Q: The target is PsbQ-like protein 3 from Arabidopsis thaliana chloroplasts, with this sequence: SSSANAADFFNFGAPPPEPERTVELAQEGLRKNAENIKRIKEIMIEKKLWKEGGKELRRSASNMKQDFYLIIQAKPPKDRPLFRSLYSSLFNSITKMDYAARDGDETKVLEYYINIVAILDDIFPRI

The starting binder is an antibody Fv: VH: QVQLVQSGAEVKKPGASVKVSCKASGYISKYSFSHWVRQAPGQGLEWMGYIFPSMAVIKYNEKFKGKATMTSDTSASTAYMELSSLRSDDTAVYYCARVGTLLLDMAYWGQGTTVTVSS VL: DIVMTQSPSTLSASVGDRVTITCKASQSVGFILAWYQQKPGKAPKLLISDANTLQSGVPSRFSGSGSGTEFTLTISSLQPDDFATYFCQQDRTVPLTFGQGTKLEIK

A model of the two together, with the target as the first chain:
């Protein structure tokens, strides 16, 4: 938990490092961005705003990657392979949803959204 | 372990209809899609459509619209496909398949139901 | 519809050989490509998802590679149990489409 902790700063004049994001904040962020995907799916399907939805999806995915990575790093080493597998499944599915959005394909967007929700339902009880 | 058991083989005359069932046992994700795939004798695999009952989503391959009707009884963990106005070229093995939890690929398959349409 | 074309249609090989089956898509499917094995009288069995993700219980001698429009399935050391027909399948767009199949015959 180094990077930004003030305990490592013995030099005068250097600004204190920013505090590291806690696991609890990462879990909260992951949940918040997971809810964003539901809203993004609705924007894509109901409003046909494929480009805007795609940009929001990629932004939410980026934030989710950062948070999920922190959550995985906090797990005992023996449990990390399972979480890396869930990480890969989740973000591959989000990539597939992004592909569908680029095609304007609401059927595929819905399919991959359902898959993303299924994966998240497997993730959240374990974190 | 998920197992899919399909109804038995059917021999039908042209113009009849047939309803194939596919019962799932074991743990079934509430997010699992039910697919139907056909294989005519000596031929490859042909996707017919899927049903996702919890969101009332049904998608047909355009080739089979009007021929196939897919339904589901979620309380019995059973998917159905009815073929209407049967012709000899509807002779095939009909498979049900379901997706797993983490991927949308058809991870679980029934044993197949042979439908023979003869004059 | 995206047309999936496999080559060869039939392949004869000996136990121990390295075997490669090719699948070509008429337009890009990204990485959204699966491989199935089907033995006579049996349902297809999923081997590989997302071009290169080996399914649980599938022997490590099977591998997949490729992206976009060209994909390969490789069996590194052919075993008697590998006699079967192999199908690729795309799920980038509806309708889902399969290749015509490659029949692998073991000498």

How does it sit on the target?

A: All structures and binding outcomes here are computational estimates, and none has been measured. Binder residues carry H: or L: for the heavy or light chain, target residues have no prefix, and numbering runs sequentially along each chain.

The Fv lies across a helical surface. H:Tyr31, H:Phe33, H:Phe52 and H:Met55 gather around Ile114, while H:Leu104 rests against Glu111, Tyr112 and Asn115. The light chain covers Tyr99 and forms salt bridges with Lys96, Asp103 and Lys108.

Q: In CDR-L3, L:Arg92 lies against Tyr99 and pairs with Asp103, while L:Thr93 grazes Asp103, Asp105 and Lys108. What do L:Arg92Asn and L:Thr93Tyr together do to affinity?

A: Predicted affinity falls sharply, so the start remains the reference, the best design so far. No reliable pose emerges. Losing the salt bridge while adding bulk next door may be responsible, but the effects cannot be separated.

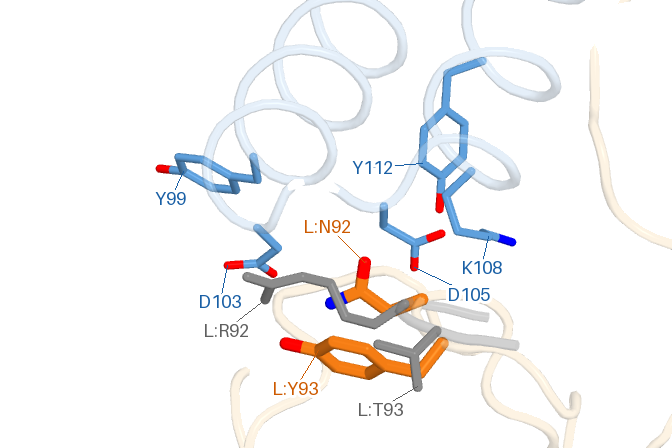
L:Arg92Asn and L:Thr93Tyr near Tyr99, Asp103, Asp105 and Lys108, with old side chains gray, new ones orange and target residues blue. Only one of the repeated predictions is pictured each time, with dashes for its possible hydrogen bonds; the text follows the consensus of the predictions, so the two can differ.

Q: H:Tyr50 in CDR-H2 touches Glu111 and hydrogen-bonds to it. True or false: H:Tyr50Asn would cost some binding.

A: False; predicted binding is retained, and the reference stays. Asparagine hardly reaches Glu111, but a new salt bridge between H:Lys59 and Asp105 may help compensate.

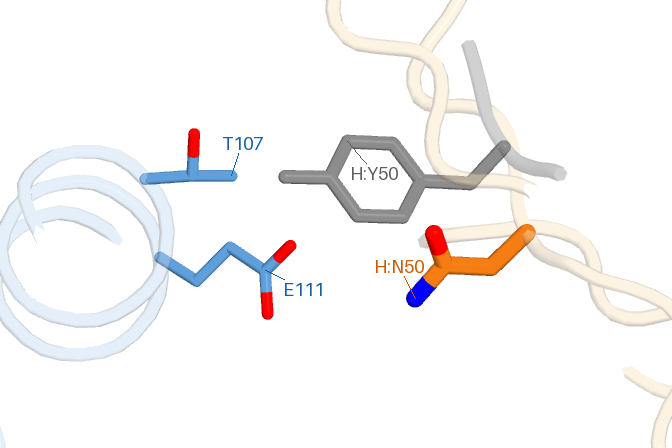
H:Tyr50Asn beside Thr107 and Glu111.

Q: L:Phe31 in CDR-L1 spreads over Asn92, Thr95, Lys96 and Tyr99. Does L:Phe31Leu, combined with H:Tyr50Gln at that Glu111 contact, outperform the reference?

A: No, it is predicted to underperform badly, and no dependable pose is found. Since H:Tyr50 tolerates asparagine, suspicion falls on the loss of the broad phenylalanine ring, though neither change is isolated.

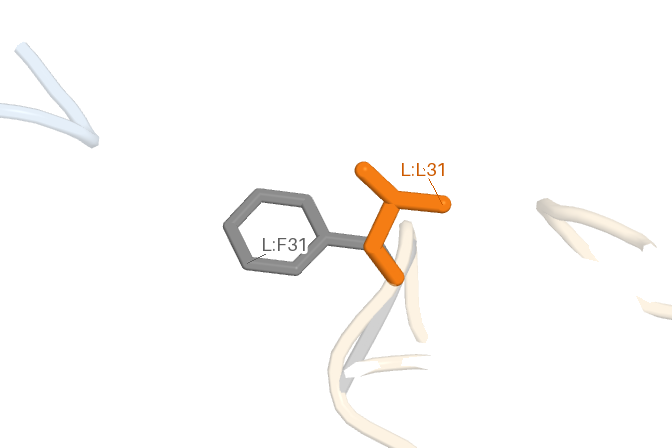
L:Phe31Leu, with the old binder laid onto the new pose and no target residue close enough to draw.

Q: L:Ile32 in CDR-L1 contacts Lys96 and Tyr99, and L:Val94 in CDR-L3 brushes Thr107, Lys108 and Glu111. Which way does affinity move with L:Ile32Trp and L:Val94Lys?

A: Far downward in the prediction. Tryptophan keeps both contacts and hydrogen-bonds to Tyr112. Lysine meets Thr107 and pairs with Glu111, but sits near the positive Lys108, and several heavy-chain contacts disappear. Repulsion or crowding may outweigh the new bonds.

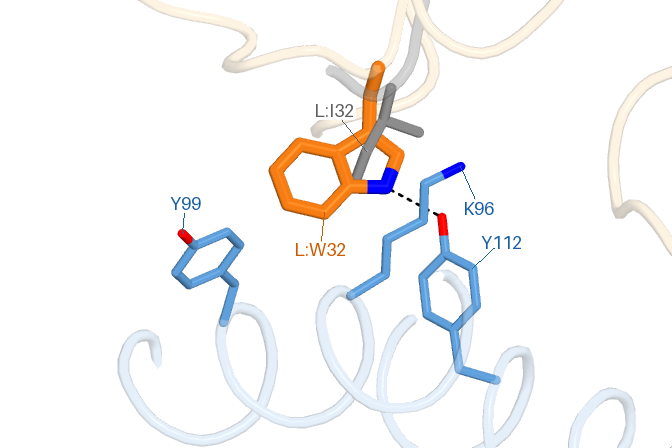
L:Ile32Trp with Lys96, Tyr99 and Tyr112.

Q: How does affinity respond to L:Arg92Tyr, which replaces the arginine touching Tyr99 and Asp103?

A: Predicted affinity holds steady, and the start is still the reference. Tyrosine stays against Tyr99 and hydrogen-bonds to Asp103, while L:Thr93 gains a hydrogen bond to Asp105. The charge seems dispensable when the side chain still reaches both partners.

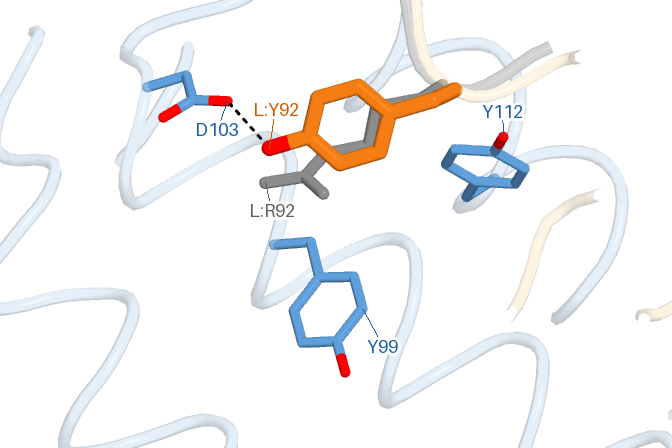
L:Arg92Tyr with Tyr99, Asp103 and Tyr112.

Q: H:Gly100 in CDR-H3 has no lasting contact with the target. Is it true that H:Gly100Ala would cost binding?

A: No, it gains slightly in predicted binding and becomes the reference. Alanine makes no consistent contact either, and H:Val57 loses its packing against Leu110, so contacts do not explain the gain. Alanine may restrain a loop that glycine leaves flexible.

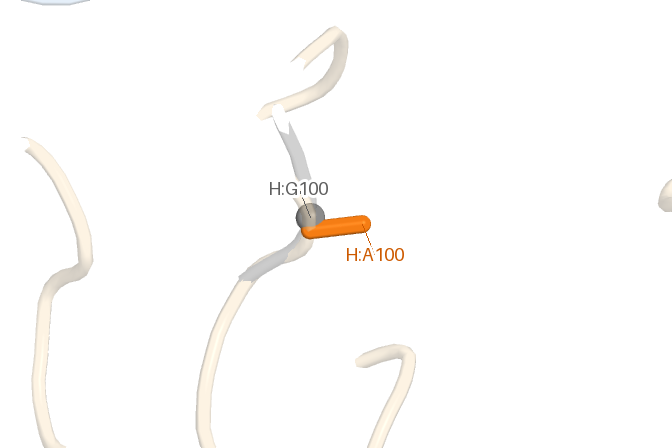
H:Gly100Ala, with no target residue near enough to draw.

Q: Next along the loop, H:Thr101 skims Asn115 and Ala118. Does H:Thr101His beat the new reference?

A: No, they are predicted to perform alike, so threonine stays. Histidine rests on Ala118 and hydrogen-bonds to its backbone and to Asp122. However, H:Leu102 loses Leu86 and L:Phe31 loses Tyr99, which may cancel the benefit.

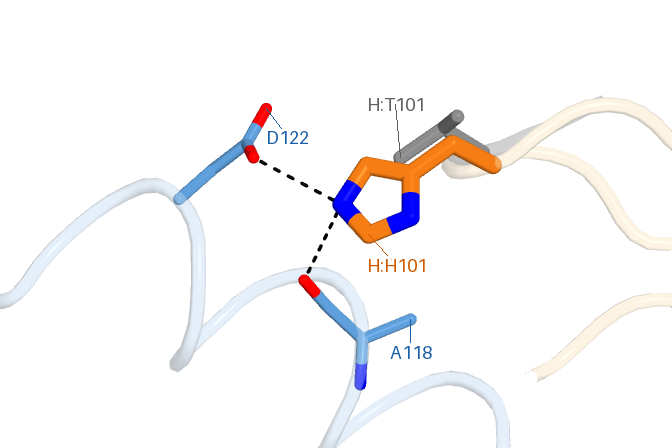
H:Thr101His beside Ala118 and Asp122.

Q: H:Phe33 in CDR-H1 covers Glu111 and Ile114, and H:Leu104 in CDR-H3 meets Glu111, Tyr112 and Asn115. Where does affinity go with H:Phe33Met and H:Leu104Thr?

A: Steeply downward, as modelled. The pose shifts, placing methionine against Thr107 and Lys108. Threonine keeps Tyr112 and Asn115 and hydrogen-bonds to Lys96, while H:Tyr31 loses contacts with Val117, Ala118 and Asp121. The original pair probably helps hold the heavy chain in register.

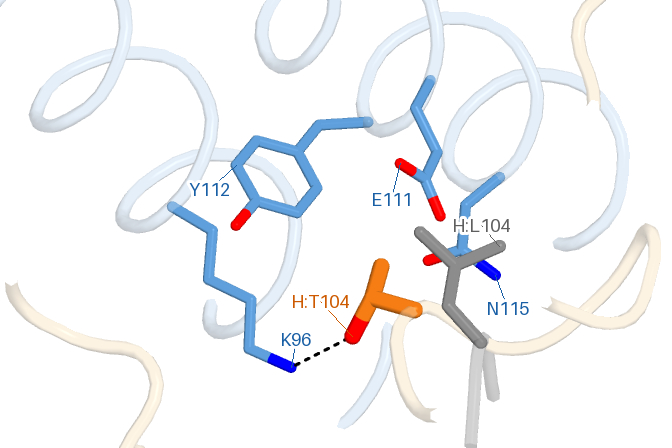
H:Leu104Thr among Lys96, Glu111, Tyr112 and Asn115.

Q: H:Leu103 in CDR-H3 only brushes Asn115, as H:Thr101 brushes Asn115 and Ala118. What happens when H:Leu103Ser accompanies H:Thr101His?

A: Predicted affinity rises, and both changes enter the reference. Histidine only grazes Ala118 and Asp122, and serine Asn115, so direct contacts offer no explanation. Histidine alone is neutral, which points to serine or the combination, perhaps through removal of a poorly buried hydrophobic side chain.

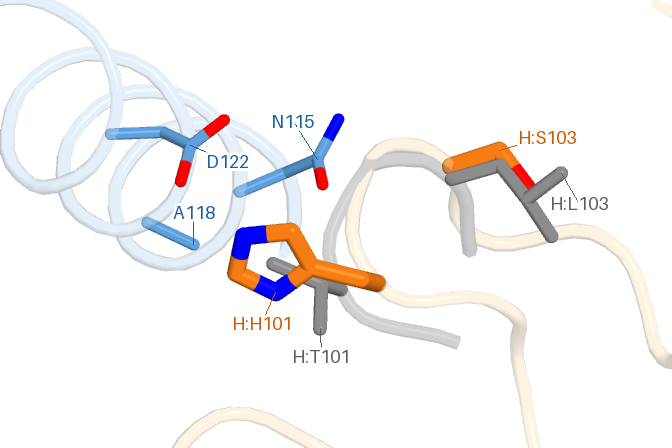
H:Thr101His and H:Leu103Ser near Asn115, Ala118 and Asp122.

Q: H:His101 now lightly touches Ala118 and Asp122, and L:Arg92 still holds Tyr99 and Asp103. True or false: H:His101Lys with L:Arg92Gly would cost binding.

A: True, predicted binding weakens. Lysine forms a salt bridge with Asp122 but approaches the positive Arg126. Glycine gives up both of arginine's partners and merely skims Asp105 and Lys108. Either the repulsion or the missing side chain could account for the drop.

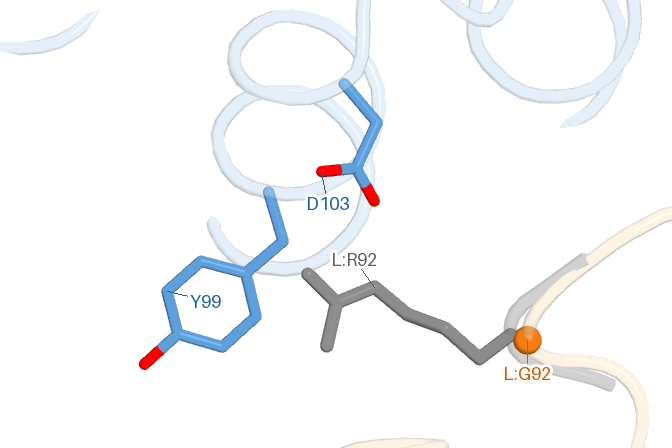
L:Arg92Gly with Tyr99 and Asp103.

Q: H:Leu104 still sits against Glu111, Tyr112 and Asn115. Does the H:Leu104Ile variant outperform the reference?

A: No, it underperforms in the prediction. Isoleucine retains Tyr112 and Asn115 but loses Glu111, and L:Phe31 loses Tyr99. Branching nearer the backbone may fit less well, and the contacts gained elsewhere apparently do not make up for it.

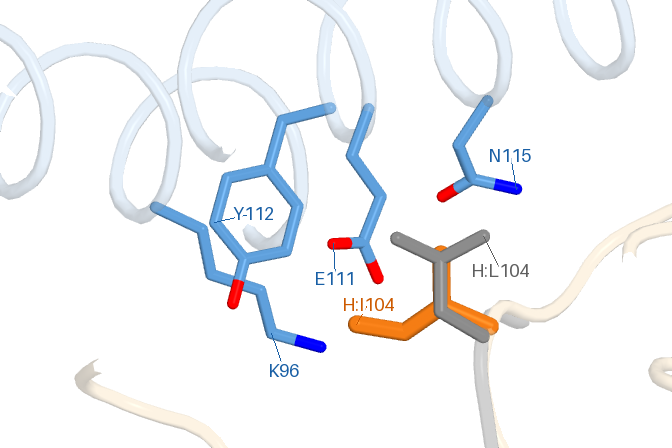
H:Leu104Ile among Lys96, Glu111, Tyr112 and Asn115.

Q: And which direction does affinity take when H:Leu104Thr alone replaces that leucine?

A: Predicted affinity stays put, and leucine remains. Threonine keeps and loses the same packing as isoleucine, but its hydroxyl bonds to Lys96, which may repay the loss. This suggests that the earlier drop involves H:Phe33Met, alone or in combination, although the reference differs.

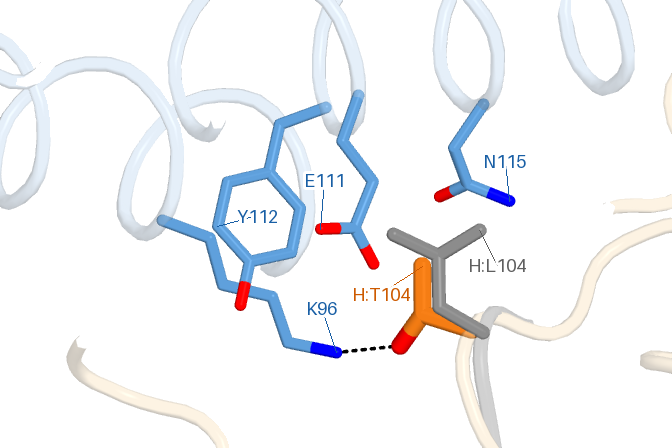
H:Leu104Thr with Lys96, Glu111, Tyr112 and Asn115.

Q: H:Val57 in CDR-H2 now scarcely reaches Leu110. What is the effect of H:Val57Leu?

A: Predicted affinity rises slightly, making this the reference. Leucine settles against Leu110, its extra carbon probably closing a small gap between hydrophobic surfaces.

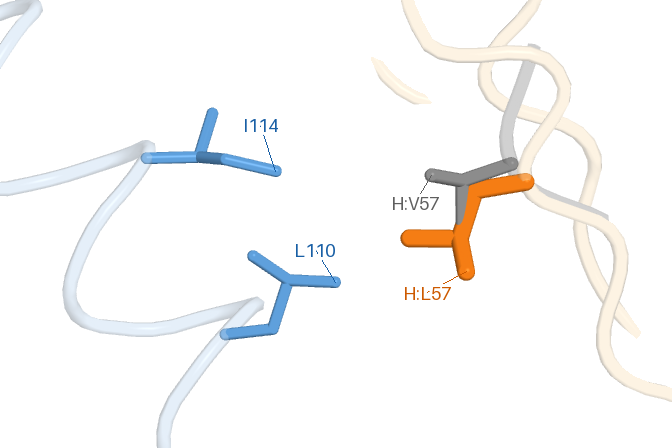
H:Val57Leu beside Leu110 and Ile114.

Q: In the same loop, H:Phe52 and H:Met55 both lean on Ile114. Would H:Phe52Leu with H:Met55Tyr sacrifice binding?

A: No, predicted binding improves, and both changes are carried forward. Each new residue still meets Ile114. Elsewhere, H:His101 gains a backbone hydrogen bond with Asn115, and H:Leu102 gains packing against Ser89. Relocating the aromatic ring may seat the heavy chain better, but neither change can be credited alone.

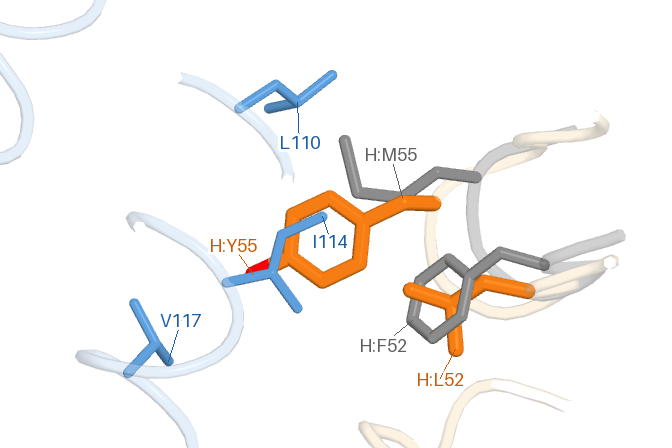
H:Phe52Leu and H:Met55Tyr near Leu110, Ile114 and Val117.

Q: In CDR-H3, H:Leu102 meets Ser89 through packing and a backbone hydrogen bond, and H:Ser103 grazes Lys96 and Asn115. Does H:Leu102Tyr with H:Ser103Gly do better than the reference?

A: No, their computed binding is similar, and neither change is kept. Tyrosine spans Leu86, Ser89, Ala118 and Ile119, and glycine's backbone bonds to Asn115. H:His101 loses its own bond to Asn115 and L:Ile32 loses Tyr99, so this looks like an even trade.

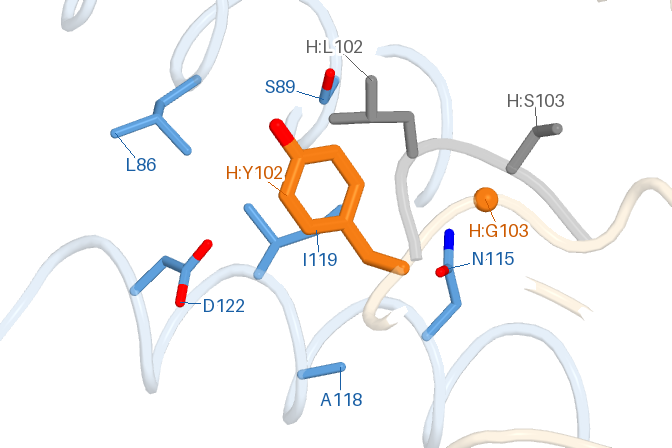
H:Leu102Tyr and H:Ser103Gly near Leu86, Ser89, Asn115 and Ile119, with the old binder laid onto the new pose.

Q: H:Leu102 therefore stays on Ser89, while L:Thr93 in CDR-L3 now has no stable contact. Which way does affinity move with H:Leu102Arg and L:Thr93Gly?

A: Predicted affinity hardly moves, and the reference stands. Arginine lies along Leu86 and Ile119 and pairs with Asp122, while glycine just brushes Lys108. Repulsion from nearby Arg126 and the lost Ser89 contacts may offset the salt bridge.

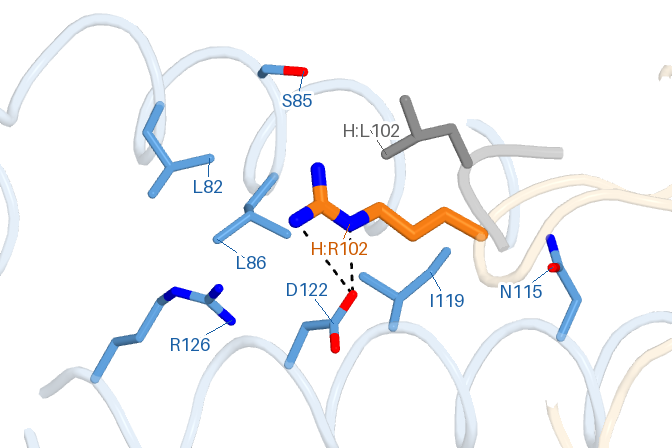
H:Leu102Arg near Leu86, Ile119, Asp122 and Arg126.

Q: Which design comes out best overall?

A: The one carrying H:Phe52Leu, H:Met55Tyr, H:Val57Leu, H:Gly100Ala, H:Thr101His and H:Leu103Ser, with the light chain unchanged. It is predicted to bind far better than the start, with a confidently modelled interface.

Its sequence is: VH: QVQLVQSGAEVKKPGASVKVSCKASGYISKYSFSHWVRQAPGQGLEWMGYILPSYALIKYNEKFKGKATMTSDTSASTAYMELSSLRSDDTAVYYCARVAHLSLDMAYWGQGTTVTVSS VL: DIVMTQSPSTLSASVGDRVTITCKASQSVGFILAWYQQKPGKAPKLLISDANTLQSGVPSRFSGSGSGTEFTLTISSLQPDDFATYFCQQDRTVPLTFGQGTKLEIK

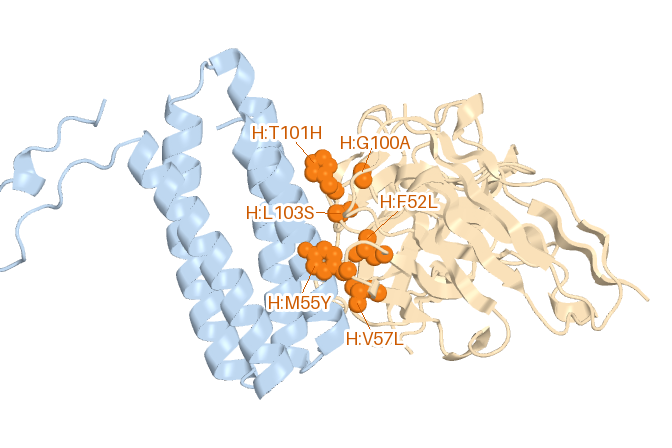
The whole final complex, with the target pale blue, the binder pale orange and side chains that differ from the start as orange spheres.

Q: What does this target want from a binder?

A: The predictions favor hydrophobic and aromatic cover around Ile114, supplied by H:Tyr31, H:Phe33, H:Leu52 and H:Tyr55, with H:Leu57 long enough to reach Leu110. In CDR-H3 they favor H:Ala100 over glycine, and the polar pair H:His101 and H:Ser103, with histidine bonding to Asn115 and Asp122 in the final model. H:Leu104 suits the patch of Glu111, Tyr112 and Asn115, where threonine is tolerated but isoleucine does worse. H:Tyr50 and H:Leu102 appear more permissive.

On the light chain, the favored design keeps aromatic L:Phe31 and compact L:Ile32 over Lys96 and Tyr99, with L:Asp50 and L:Asp91 pairing with Lys96 and Lys108, respectively. L:Arg92 seems to need enough length to touch Tyr99 and bond to Asp103, which tyrosine also provides.

The predictions caution against shortening L:Arg92, removing the rings of H:Phe33 or L:Phe31, and adding bulk at L:Ile32 or positive charge beside Lys108, though each warning rests on paired changes. Extra hydrogen bonds or salt bridges often bring no predicted gain when existing contacts are lost along the way.